The binder, a nanobody, covers one face of a BolA family transcriptional regulator from Pseudomonadota. That surface includes a helix, the loop that follows it and a neighboring strand, and it mixes charged side chains with histidines and small nonpolar patches.

Target sequence: MNNDKLISEVKELLSKRFNTTRIEIIDDSENHVGHSGNSGGAHLNLEIVSVDFEGLSRVERHKFIYKCLDGFIPVKIHALKVLALSPSEL

Starting nanobody: QVQLQESGGGLVQPGGSLRLSCAASGSISDLYDMGWYRQAPGKQREPVAISRVFADAYYAEPVKGRFTISRDNAQNKVYLQMNSLKPEDTAVYYCWLLDLDIFVDSWGQGTQVTVSS

Residues are numbered sequentially along each chain rather than by an antibody scheme. All structures and outcomes here come from computer predictions assessed at the interface, and none has been measured. Each candidate is built from the working design, the best one so far, and compared with it.

## Isoleucine at 54

Is the Phe54 to Ile candidate predicted to bind worse than the starting design? Yes, far worse. In the binder's CDR2, Phe54 lies against Val59, His62, Lys63 and Tyr66 of the target helix. With isoleucine, no reliable complex emerges, so there are no new contacts to inspect. A short, branched side chain may be a poor substitute for a flat ring spanning two helical turns. Phe54 stays.

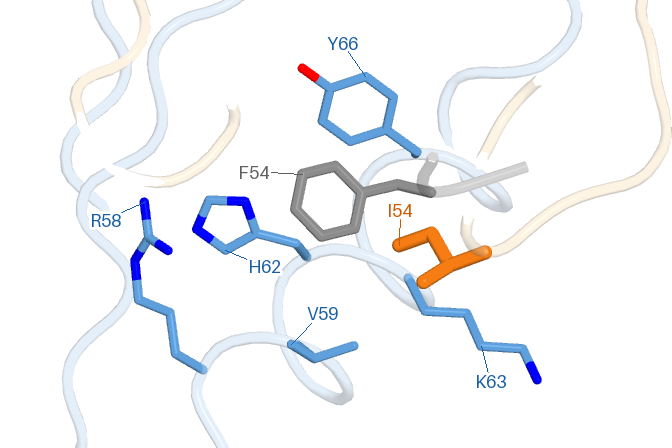
Phe54 to Ile near the target's Val59, His62, Lys63 and Tyr66, with the old side chain gray, the new one orange and target residues blue. Each close-up shows one of several predicted models, with close polar atoms joined by dashes; a bond that most other predictions lack is treated as absent in the text.

## Leucine at 55

Does Ala55 to Leu strengthen predicted binding? Yes, it does. Alanine at this CDR2 position makes no lasting contact, whereas leucine reaches the target's Tyr66, Lys67 and Asp70. Even charged residues have carbon stems to lean on, and the longer side chain probably helps by covering more of the helix. Leu55 joins the working design.

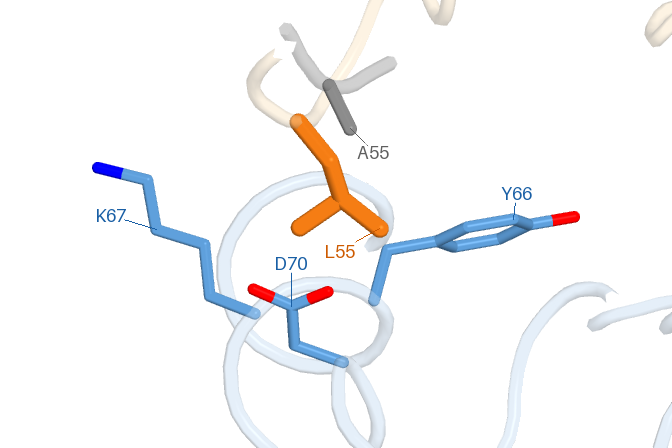
Ala55 to Leu beside the target's Tyr66, Lys67 and Asp70.

## Glycine at 54

Is the Phe54 to Gly candidate expected to bind less or more tightly? Less tightly. Glycine has no side chain to replace the ring's contacts with the target helix. The binder's Leu31 now touches the target's Val59, and its Asp33 hydrogen-bonds to the target's Tyr66, but binder residues Tyr37 and Asp105 lose contacts with the target's Ser39 and His78, respectively. The gains apparently fall short, and Phe54 is kept.

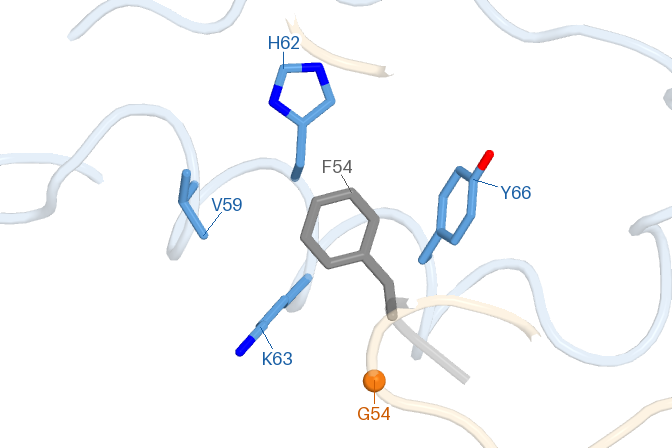
Phe54 to Gly, shown with the target's Val59, His62, Lys63 and Tyr66.

## Tyrosine at 103

Would Phe103 to Tyr give the target a stronger partner? Yes, according to the prediction. This CDR3 ring rests on Leu80 and Lys81 of the target strand. Tyrosine keeps both contacts and adds a hydrogen bond to the target's His62, so its hydroxyl plausibly supplies a polar link at no cost in packing. Tyr103 is carried forward.

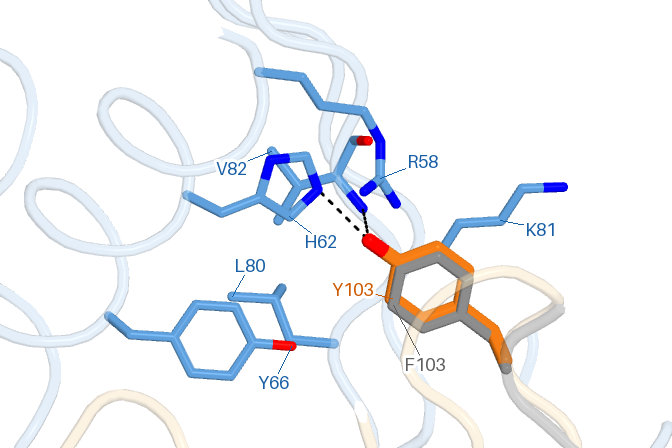
Phe103 to Tyr among the target's His62, Leu80 and Lys81.

## Tryptophan at 52

Does modelled binding go up, go down or stay flat after Arg52 to Trp? Down, and sharply. Arg52 in CDR2 forms a salt bridge with the target's Asp70 and a hydrogen bond to the backbone of its Ile73. Tryptophan gives up both and lies against the target's Ile73 and Pro74. The lost bonds may contribute, but so may the difficulty of fitting a rigid double ring beside this loop. The change is dropped.

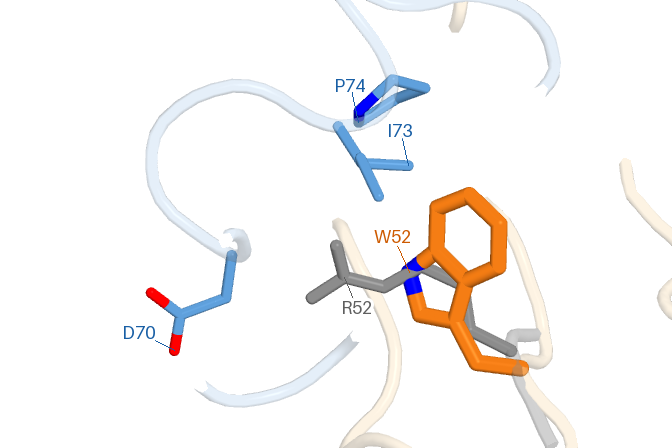
Arg52 to Trp next to the target's Asp70, Ile73 and Pro74.

## Histidine at 58

If we change the binder's Tyr58 to His, should we expect an improvement? No, expect a decline. This CDR2 tyrosine covers Pro74 and Val75 in the target loop. Histidine reaches only the proline, and the binder's Ile50 loses its own contact with that residue. A smaller, more polar ring seems less suited to this nonpolar patch, so Tyr58 remains.

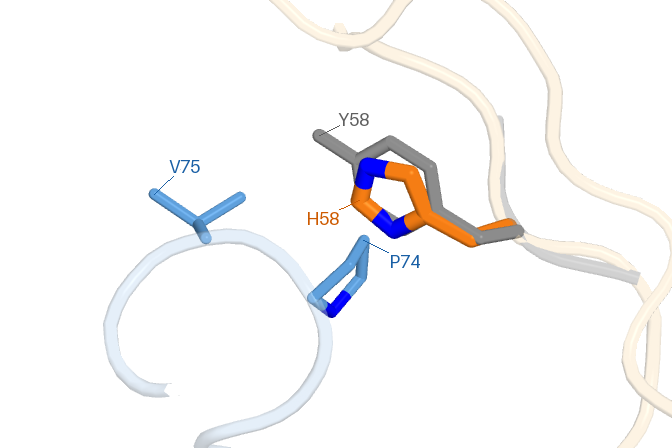
Tyr58 to His beside the target's Pro74 and Val75.

## Glutamine at 58

Is the Tyr58 to Gln candidate a poorer binder in the model? Yes, much poorer. Where the binder's tyrosine sat on the target's Pro74 and Val75, glutamine leaves the whole docking arrangement uncertain. Taken with histidine, this suggests that the patch prefers a broad aromatic face to a flexible polar chain. The working design is unchanged.

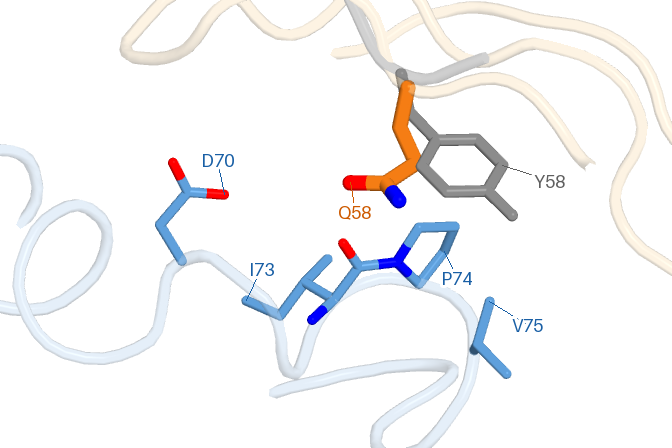
Tyr58 to Gln near the target's Ile73, Pro74 and Val75.

## Aspartate at 103

Does Tyr103 to Asp strengthen computed binding? No, binding gets weaker. Aspartate still touches the target's Lys81, but loses its Leu80 and the hydrogen bond to its His62. Elsewhere, the binder's Leu100 meets the target's Tyr66 as Leu55 slips off it. A negative charge might look attractive beside a lysine, yet aspartate is probably too short to do tyrosine's job. Tyr103 stays.

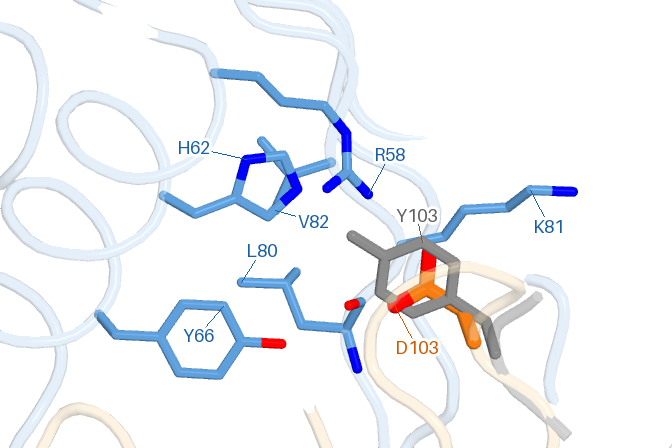
Tyr103 to Asp with the target's His62, Tyr66, Leu80 and Lys81.

## Glutamate at 105

Should the Asp105 to Glu candidate hold the target less or more tightly? More tightly, the model predicts. Asp105 in CDR3 hydrogen-bonds to the target's His78. Glutamate keeps that bond and adds one to the target's Ser36, while the binder's framework Gln44 comes to rest on the target's Ser39. One extra carbon likely lets the same charge reach more partners. Glu105 enters the working design.

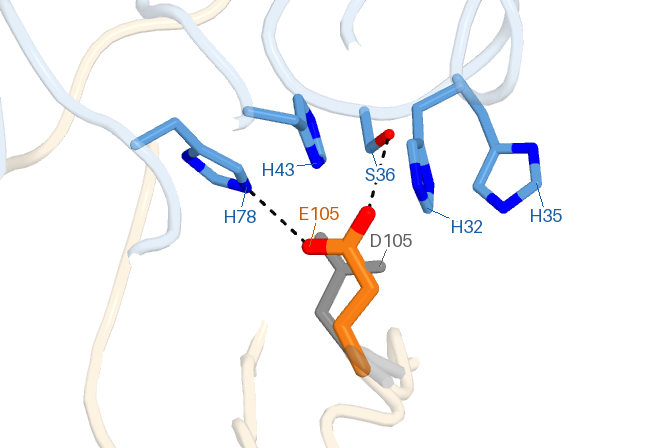
Asp105 to Glu near the target's Ser36, His43 and His78.

## Aspartate at 103 alongside Glu105

With Glu105 in place, is Tyr103 to Asp predicted to make a stronger partner? No, a weaker one. In this working design, tyrosine lies on the target's Leu80 and Lys81 but no longer shows the His62 bond. Aspartate retains only Lys81, and the binder's Leu55 again leaves the target's Tyr66. Lost packing therefore looks a likelier cause than a missing hydrogen bond. Tyr103 is retained.

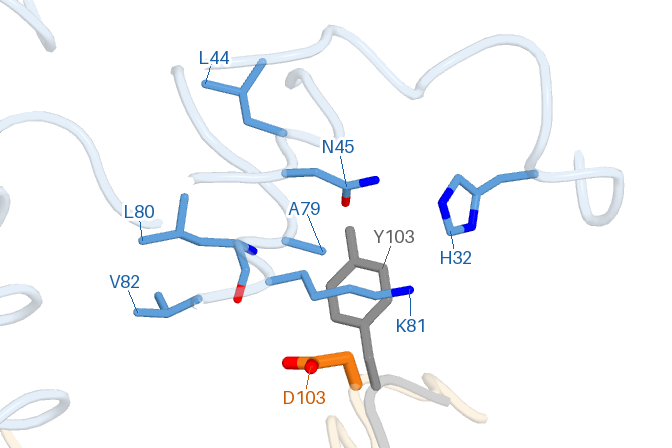
Tyr103 to Asp beside the target's Ala79, Leu80 and Lys81.

## Arginine at 54

Up, down or flat: where does predicted binding go after Phe54 to Arg? Far down. Arginine still lies along the target's His62, Lys63 and Tyr66, and even hydrogen-bonds to His62. However, it misses the target's Val59, and the binder's Gln44 parts from the target's Ser39. A positive charge near Lys63 may also be unwelcome. An added hydrogen bond need not compensate for a lost ring, and Phe54 remains.

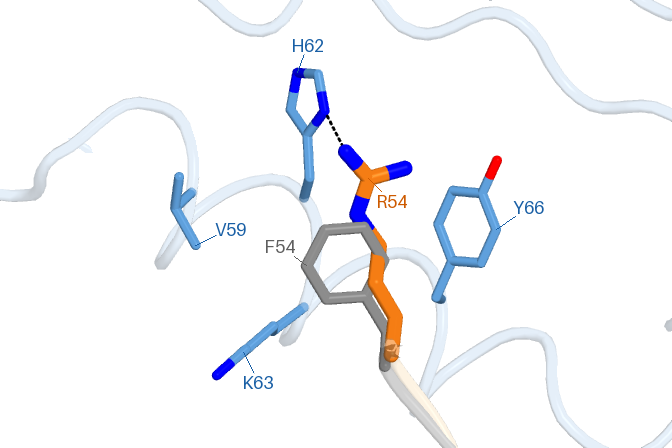
Phe54 to Arg against the target's Val59, His62, Lys63 and Tyr66.

## Phenylalanine at 31

If we introduce Leu31 to Phe, should the binder improve? No, expect no meaningful difference. Leu31 in CDR1 only grazes the target's Arg58 and Val59. Phenylalanine settles against Val59, but this contact apparently adds too little to matter. Leu31 is kept.

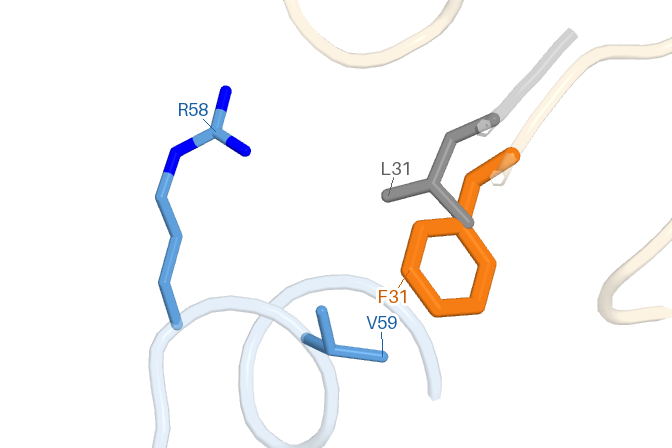
Leu31 to Phe near the target's Arg58 and Val59.

## Isoleucine at 31

Is the Leu31 to Ile candidate predicted to bind worse? No, the two are comparable. Leucine's faint touch on the target's Arg58 and Val59 gives way to no consistent contact. Since neither adding nor removing contact shifts the outcome, this position seems peripheral. The working design keeps leucine.

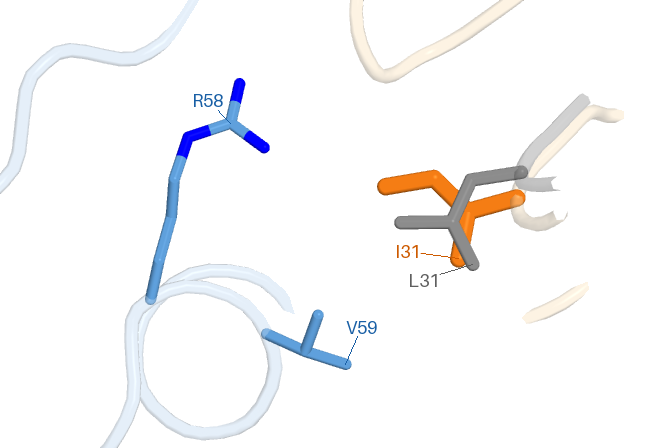
Leu31 to Ile, shown with the target's Arg58 and Val59.

## Positions 54, 55, 101 and 105

Do Phe54 to Tyr, Leu55 to Gly, Asp101 to Asn and Glu105 to Gln together strengthen predicted binding? No, it becomes far weaker. Beforehand, the binder's Phe54 and Leu55 cover the target helix, Asp101 in CDR3 forms a salt bridge with the target's Arg58, and Glu105 bonds to the target's Ser36 and His78. Afterward, the model finds no dependable placement. The set adds a hydroxyl, removes a side chain and neutralizes two charges, so no single change can be blamed. None is kept.

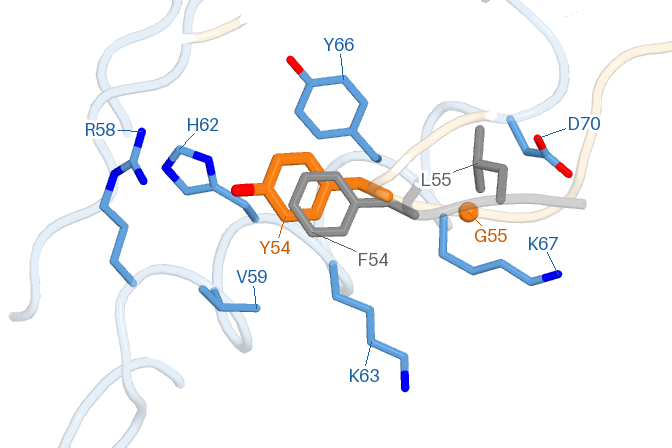
Phe54 to Tyr and Leu55 to Gly near the target's Val59, His62, Lys63, Tyr66, Lys67 and Asp70.

## Positions 31, 54, 101 and 103

With Leu31 to Arg, Phe54 to Met, Asp101 to Tyr and Tyr103 to Lys, is the binder expected to hold less or more tightly? Much less tightly. The original residues contact the target helix and strand, but this candidate has no trustworthy bound arrangement. It replaces two interface rings and adds positive charges near the target's Arg58 and Lys81. Either could hurt, though the effects cannot be separated. All are discarded.

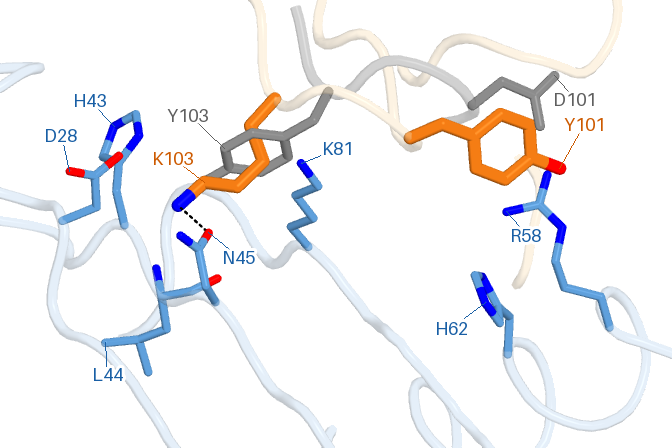
Tyr103 to Lys and Asp101 to Tyr near the target's Arg58, His62 and Lys81.

## Glutamate at 103

Would Tyr103 to Glu offer the target a stronger partner? No, an equivalent one by prediction. Glutamate loses the target's Leu80, keeps its Lys81 and hydrogen-bonds to the backbone of its Val82. The binder's Gln44, Leu55 and Leu98 also shed contacts with the target's Ser39, Tyr66 and Ala79, respectively. The new bond may offset these losses, which would suggest that aspartate's trouble is reach rather than charge. Tyr103 stays.

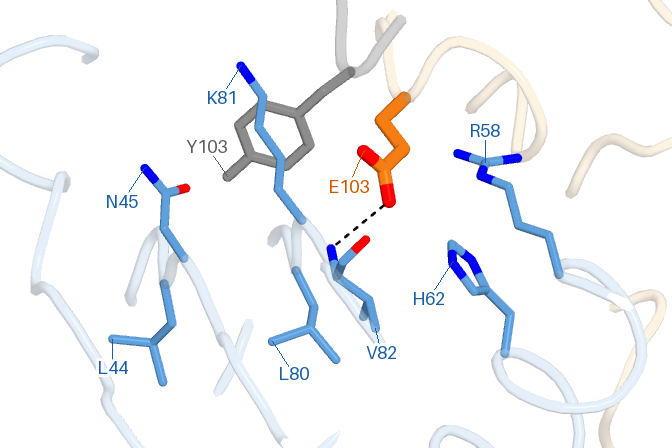
Tyr103 to Glu beside the target's Leu80, Lys81 and Val82.

## Positions 52, 53, 100 and 101

After Arg52 to Leu, Val53 to Ile, Leu100 to Ile and Asp101 to Tyr, is computed binding up, down or flat? Up. Leu52 trades arginine's bonds to the target's Asp70 and Ile73 for contact with its Pro74. Ile53, like valine, stays off the target. Leu100 only brushed the target's Arg58 and Tyr66, whereas Ile100 sits on its His62 and Tyr66. Tyr101 gives up the salt bridge to lie on the target's Arg58 and Val59, with a backbone hydrogen bond to Arg58.

Nearby, the binder's Phe54 gains a backbone hydrogen bond to the target's Lys67 and Leu55 reaches its Ile73, while the binder's Pro47 leaves its Pro74. Broader packing plausibly outweighs the two lost salt bridges, though no one change can take the credit. The whole set is kept.

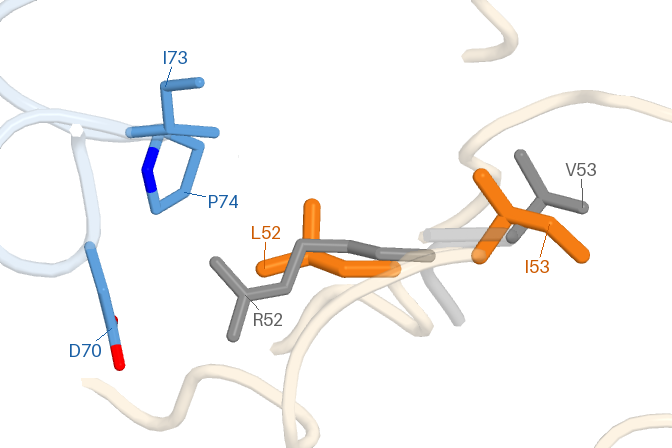
Arg52 to Leu and Val53 to Ile near the target's Asp70, Ile73 and Pro74.

## What the target asks of a binder

That candidate is the best overall, with a confidently modelled interface and far better predicted binding than the start. It carries Leu52, Ile53, Leu55, Ile100, Tyr101, Tyr103 and Glu105.

Final nanobody: QVQLQESGGGLVQPGGSLRLSCAASGSISDLYDMGWYRQAPGKQREPVAISLIFLDAYYAEPVKGRFTISRDNAQNKVYLQMNSLKPEDTAVYYCWLLDIYIYVESWGQGTQVTVSS

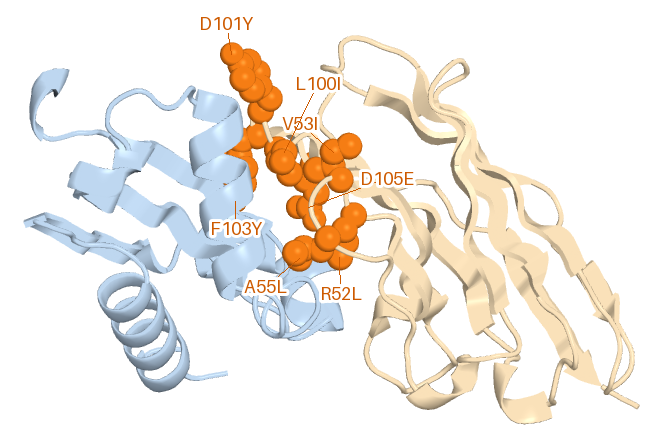
The final complex, with the target pale blue, the binder pale orange and side chains that differ from the start as orange spheres.

On the target helix, the predictions favor phenylalanine at binder position 54 and leucine at 55, with Ile100 and Tyr101 alongside, though those two are supported only as part of a set. The target's Pro74 and Val75 suit a broad ring at binder position 58. The target strand favors tyrosine at 103, with glutamate comparable. Around the target's His78, which the binder's Tyr37, Trp96 and Trp107 surround throughout, glutamate at 105 is preferred to aspartate.

The predictions argue against isoleucine, glycine or arginine at binder position 54, histidine or glutamine at 58, tryptophan at 52 and aspartate at 103. Position 31 appears tolerant of nonpolar swaps. Overall, they favor side chains that fit and cover this surface, even at the expense of salt bridges.